User: The target is a DUF2267 domain-containing protein from Hyphomicrobiales.

Target sequence: MEQVIARIASAAGISEDLAMTAVKIILNFLSKEAPEDKMNMLVEALGAQPLMESAAETEESGGGLLGGLMGGMGGMGGAMAALNQLTSEGLSMGEIQTVASELITVAKENADDSLVDDVVNSVPALRQIL

Starting minibinder: SLEKERATTIRMINGAIEMHEIIAKRVESNAKEIEEASRSGDPERLREAIESKEEGLEILEDIKKYIKAAKKVLKEIEEAIRRANS

In silico complex, binder last:
Amino acid sequence: MEQVIARIASAAGISEDLAMTAVKIILNFLSKEAPEDKMNMLVEALGAQPLMESAAETEESGGGLLGGLMGGMGGMGGAMAALNQLTSEGLSMGEIQTVASELITVAKENADDSLVDDVVNSVPALRQIL
Amino acid sequence: SLEKERATTIRMINGAIEMHEIIAKRVESNAKEIEEASRSGDPERLREAIESKEEGLEILEDIKKYIKAAKKVLKEIEEAIRRANS
Repeated sequence: MEQVIARIASAAGISEDLAMTAVKIILNFLSKEAPEDKMNMLVEALGAQPLMESAAETEESGGGLLGGLMGGMGGMGGAMAALNQLTSEGLSMGEIQTVASELITVAKENADDSLVDDVVNSVPALRQIL
Repeated sequence: SLEKERATTIRMINGAIEMHEIIAKRVESNAKEIEEASRSGDPERLREAIESKEEGLEILEDIKKYIKAAKKVLKEIEEAIRRANS
């Protein structure tokens, strides 16, 4: 997993710490949107289990007026929450796209293409920005 | 705090606008692919291009609704800030 993070950081031109944070946020988002069995297989193939456990602890929730927005938007609410987390860490949209794209590339190197494609196809927002 | 909520909401609106721009460009690319696939006579290529374009258009509509809702929330937060400061 450390080699995956270093590769992603290099591709996006960001620090490894920031790349690891971004990957945690993206994988957590995918785990909420994609079928659980396929995500479990993907996480195992990437060796990302420790990141998934850590990411669950760091979820940000909006309070008050903002909380209604996140809860009321359905599927796009999850994607927008992930985007908000990523941008709050200082990532640009270009960096986010590169991290996501490189993560998918590495996933296909370590797992069946069909498994990775199934995960991506389950998440239209991700498919459209790749 | 209300100021933190305001900053977060502005960041969400700006990110959603950028995401809309990216997907709008993807829809334009899919429109070109539909034309090329039609000329090729490859029905699978054409079907995939049409489906991707339709998916992108649906997501663009969802993002527009999200931005509208987020702007409404922003106005409510700013009003709450004004009331707290009066």

Advisor: All structures and outcomes discussed here are computed predictions, plausible but untested by experiment.

User: The first trial puts M19F into the binder. How does it fare against the starting design, our initial reference?

Advisor: It is predicted to fare about equally. In helix 1, methionine packs against target M80, L83 and A125. The ring keeps the first two and trades A125 for I129, apparently an even hydrophobic exchange. M19 stays.

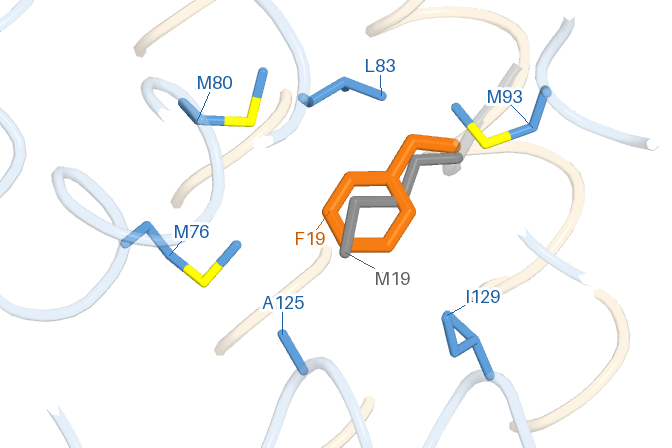
M19F is shown with the old side chain gray, the new one orange, and target residues, including M80, L83, A125 and I129, blue. Throughout, dashed lines are the polar contacts of just the one model drawn; the text goes by what most predictions agree on, which may be fewer bonds.

User: Is binding lower or higher after I22L?

Advisor: Neither; predicted binding is essentially the same. Both isomers rest against target M93 and Q97 from helix 1. Leucine also reaches target I129, while binder R11 loses target T87. The reference is unchanged.

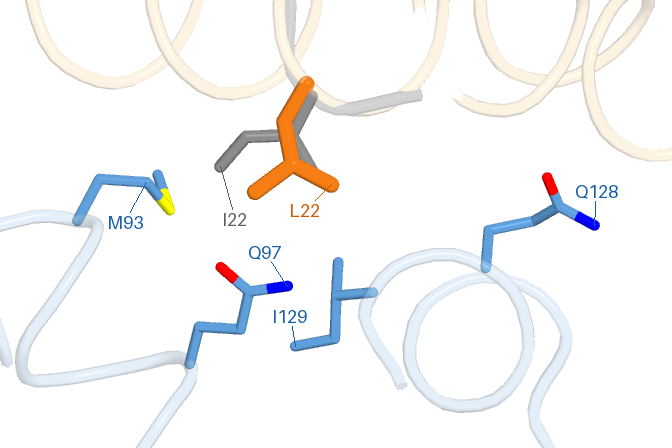
I22L is shown beside target M93, Q97 and I129.

User: Does binding rise after I59V?

Advisor: Yes, it is predicted to rise, and this becomes the reference. The shorter side chain in helix 2 keeps target P124 and Q128 but gives up M76. Elsewhere, binder M12, Y66 and A69 gain target M80, M76 and M73, respectively, though some helix 1 contacts go. Removing a carbon may let the helices settle better against these methionines.

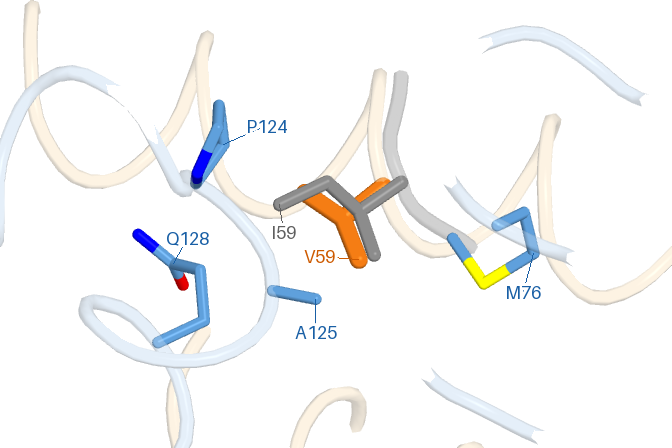
I59V is shown with target M76, P124 and Q128.

User: True or false: I22L, retried on this new reference, leaves binding about equal.

Advisor: True, as modelled. Leucine again adds target I129 to M93 and Q97, but binder I23 loses I129, so the contact seems merely to change hands. I22 stays.

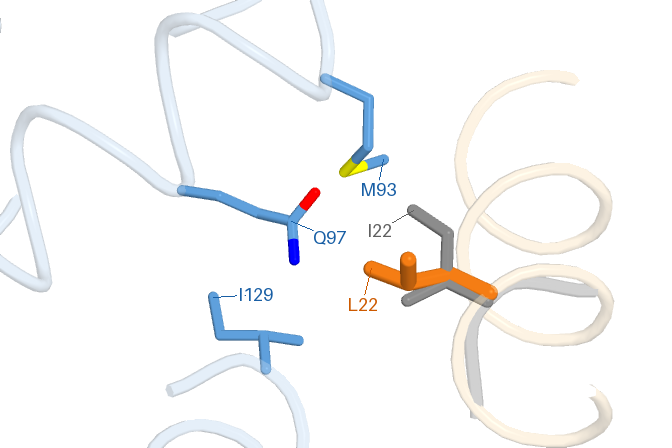
I22L appears with target M93, Q97 and I129.

User: Is the E55W/V73Y variant a stronger or weaker binder than the reference?

Advisor: Far weaker in the prediction, with no reliable bound arrangement, so it is dropped. In helix 2, binder E55 forms a salt bridge with target R127 and a hydrogen bond with Q128, while binder V73 meets target L65 and L69. Lost charge pairing or crowding by either ring could be responsible.

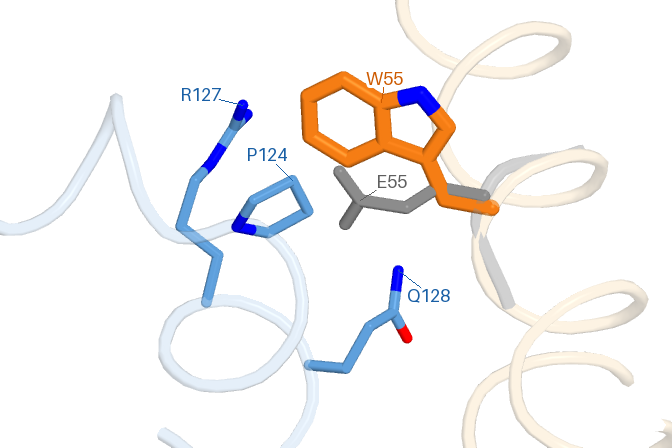
E55W is shown near target P124, R127 and Q128.

User: Is G15W an upgrade or a downgrade?

Advisor: A predicted downgrade, so G15 stays. This helix 1 glycine only grazes target L83 and M93. Tryptophan lies against target T87 and M93 and hydrogen-bonds to T87, but binder E18, I22 and R26 lose packing on target M93, Q97 and Q128, respectively. Its bulk may prop the helix away.

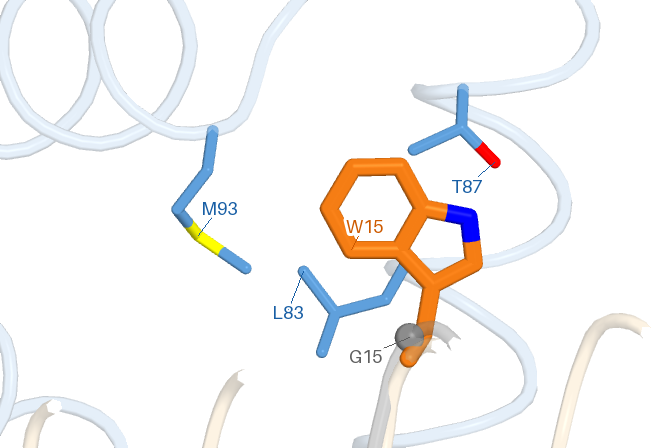
G15W is shown among target L83, T87 and M93.

User: How does M19F fare now that the reference carries V59?

Advisor: It is predicted to fare worse and is set aside. The ring retains methionine's contacts with target M80, L83, A125 and I129 and adds M93, but binder M12, I23 and V59 each lose a contact. The fit after I59V may leave less room for a previously tolerated ring.

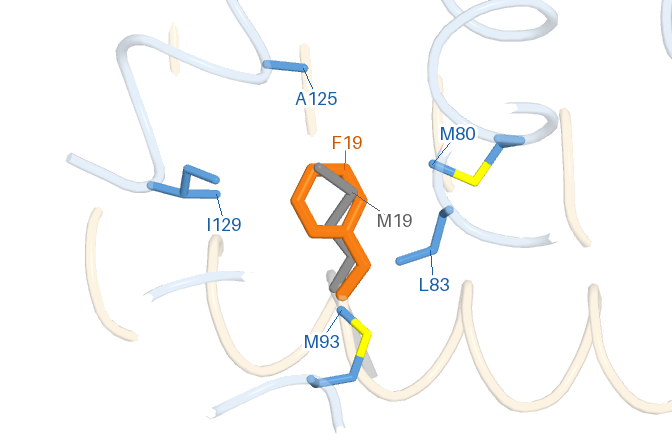
M19F appears among target M80, L83, M93, A125 and I129.

User: Is binding lower or higher after A16R?

Advisor: Much lower, by prediction, and no convincing complex emerges. The helix 1 alanine lightly brushes target M80 and L83, a nonpolar patch probably ill suited to a long, charged arginine. A16 stays.

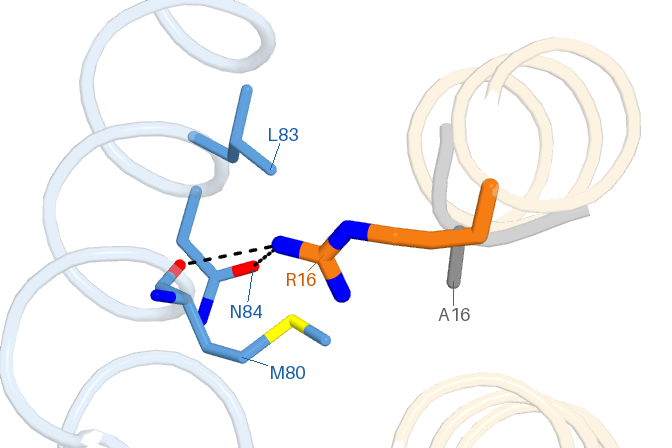
A16R is shown near target M80, L83 and N84.

User: Does binding rise after E5N/R11K?

Advisor: No, it is expected to fall, so neither helix 1 mutation is kept. Position 5 shifts from target L66 to L65. Arginine's hydrogen bond to target N84 disappears, and lysine scarcely reaches T87. That loss may matter, but the trial cannot separate the two mutations.

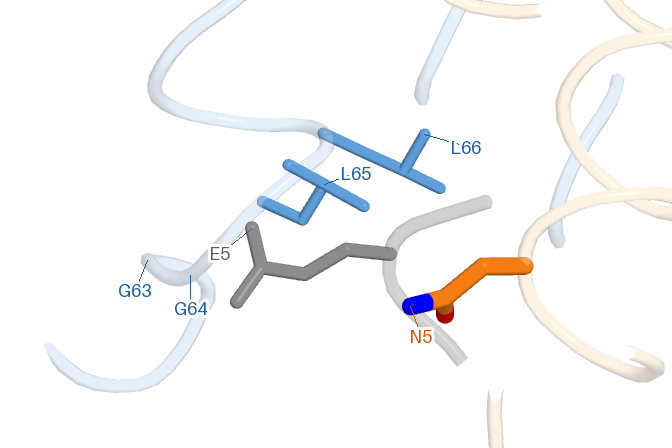
E5N is shown beside target G64, L65 and L66.

User: True or false: the I22H variant and the reference bind about equally.

Advisor: False; the variant is predicted to bind worse and is dropped. Histidine keeps target M93 but loses Q97, and binder R11 loses its hydrogen bond to target N84. Since leucine is tolerated here, the site seems to prefer an aliphatic side chain to a polar ring.

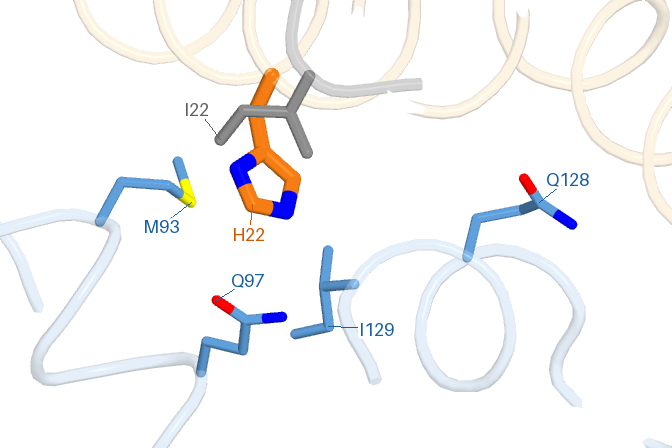
I22H is shown with target M93, Q97 and I129.

User: Is the M12F/Y66G variant stronger or weaker than the reference?

Advisor: Far stronger in the prediction, and it becomes the reference. In helix 1, phenylalanine keeps methionine's contacts with target M70, M80 and N84 and adds L66 and L83. In helix 2, tyrosine covers target L69, M73, M76, G77 and M80, whereas glycine just skims M70. Binder V59 gains target A125, and binder I63 gains target M80. The new ring may fill a hydrophobic hollow while removing the old one lets helix 2 reseat, but neither mutation can be credited alone.

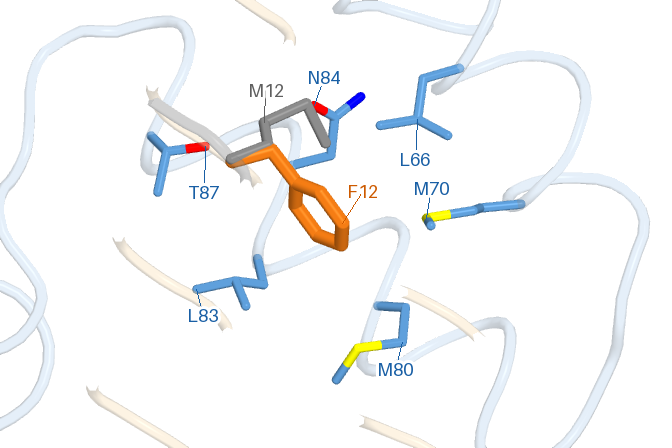
M12F is shown with target L66, M70, M80, L83 and N84, with the old binder laid onto the new pose.

User: Is F12S an upgrade or a downgrade?

Advisor: A large predicted downgrade, leaving no dependable pose. Small, polar serine presumably cannot replace the ring's packing against target L66, M70, M80, L83 and N84. F12 stays.

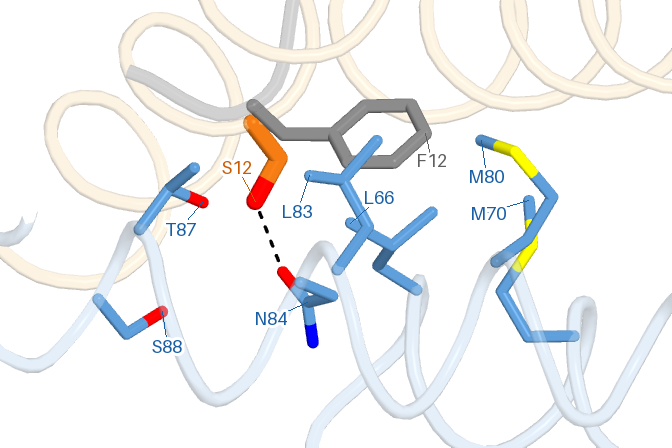
F12S is shown among target L66, M70, M80, L83 and N84.

User: How does E5A/T8Q fare against the reference?

Advisor: About equally, as computed, so it is not carried forward. Alanine loses the hydrogen bond to target L65's backbone, and glutamine only brushes target N84 and S88, where threonine packs against S88. These contacts early in helix 1 seem dispensable.

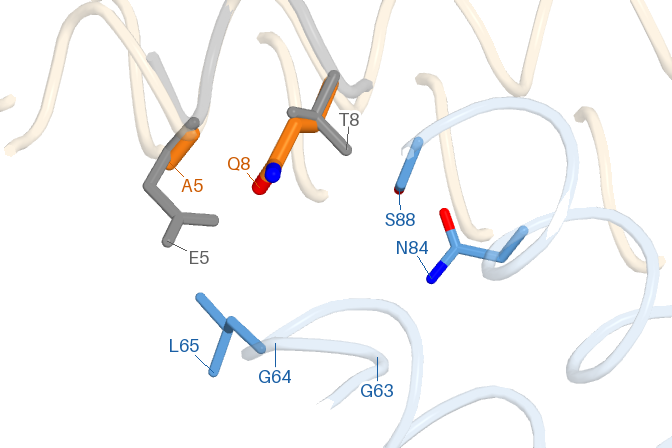
E5A/T8Q is shown near target L65, N84 and S88.

User: Is binding lower or higher after G56S?

Advisor: Predicted binding is lower, so G56 stays. This helix 2 glycine hardly meets target Q128. Serine hydrogen-bonds to it and binder V59 gains packing there, but binder S52 loses its backbone hydrogen bond to Q128 and binder E55 its packing. The new bond may displace a better arrangement.

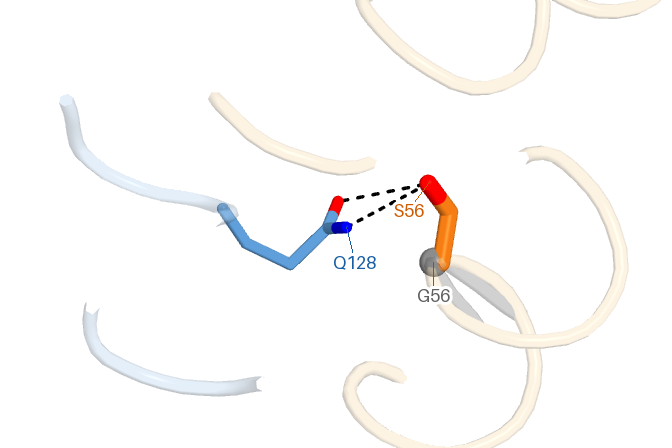
G56S is shown beside target Q128.

User: Does binding rise after F12Y?

Advisor: No, it is predicted to fall sharply, and F12 stays. Tyrosine touches the same target residues, while binder M19 loses target M80. The contacts hardly explain so large a drop; burying a hydroxyl among nonpolar side chains is one possible cost.

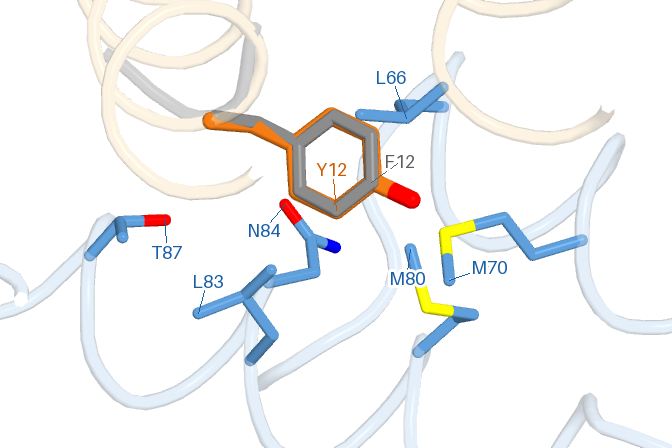
F12Y is shown among target L66, M70, M80, L83 and N84.

User: True or false: the M19T variant and the reference bind about equally.

Advisor: False; it is predicted to bind far worse and cannot be placed with confidence. Methionine spans target M80, M93 and I129, and threonine is probably too short and polar to do so. M19 stays.

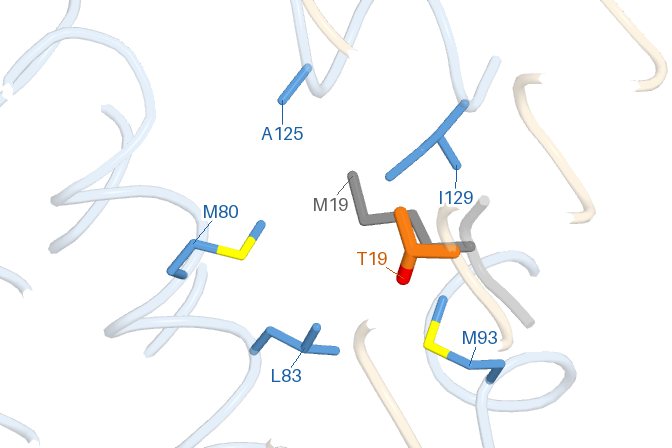
M19T is shown with target M80, M93 and I129.

User: Is the T8N variant a stronger or weaker binder?

Advisor: Stronger, by prediction, and it becomes the reference. Both threonine and asparagine sit against target S88, so the contacts do not explain the gain.

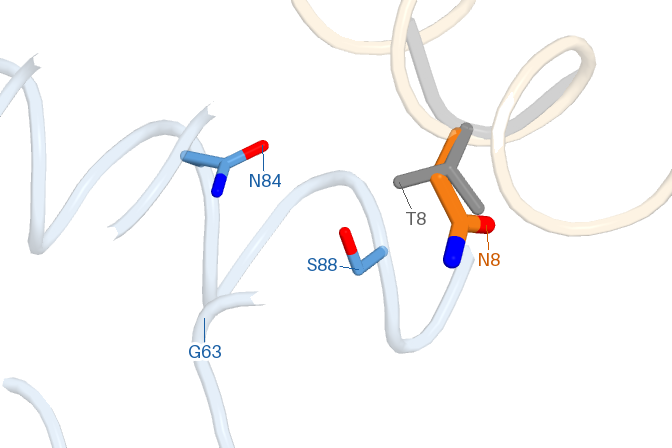
T8N is shown near target G63, N84 and S88.

User: Which design is best overall?

Advisor: The T8N/M12F/I59V/Y66G variant, predicted to bind far better than the start, with a confidently modelled interface.

Final sequence: SLEKERANTIRFINGAIEMHEIIAKRVESNAKEIEEASRSGDPERLREAIESKEEGLEVLEDIKKGIKAAKKVLKEIEEAIRRANS

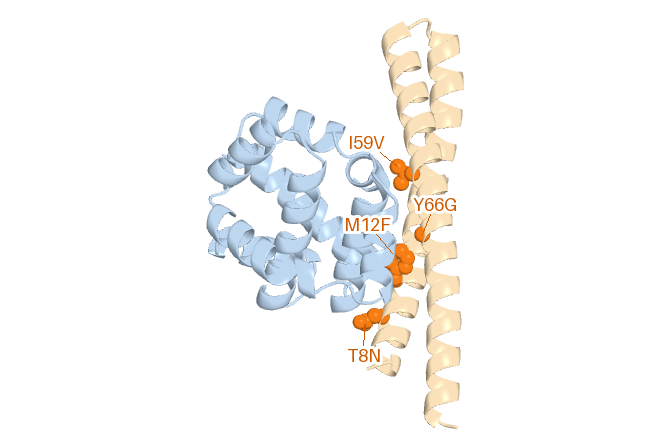
The final complex shows the target pale blue, the binder pale orange, and side chains that differ from the start as orange spheres.

User: What does this target want from a binder?

Advisor: The predictions favor well-fitted nonpolar side chains against its methionine- and leucine-rich face. On binder helix 1, that means phenylalanine at 12 against target L66, M70, M80 and L83, flexible methionine at 19, and isoleucine or leucine at 22, with asparagine at 8 beside target S88. On helix 2, they favor valine at 59 and glycine at 66, the latter introduced only together with F12. Binder E55 and the S52 backbone supply polar contacts around target R127 and Q128, though neither is tested alone.

They disfavor serine or tyrosine at 12, threonine at 19, histidine at 22, and the larger residues tried at binder G15, A16 and G56. An added contact can be a poor bargain when neighboring residues lose theirs.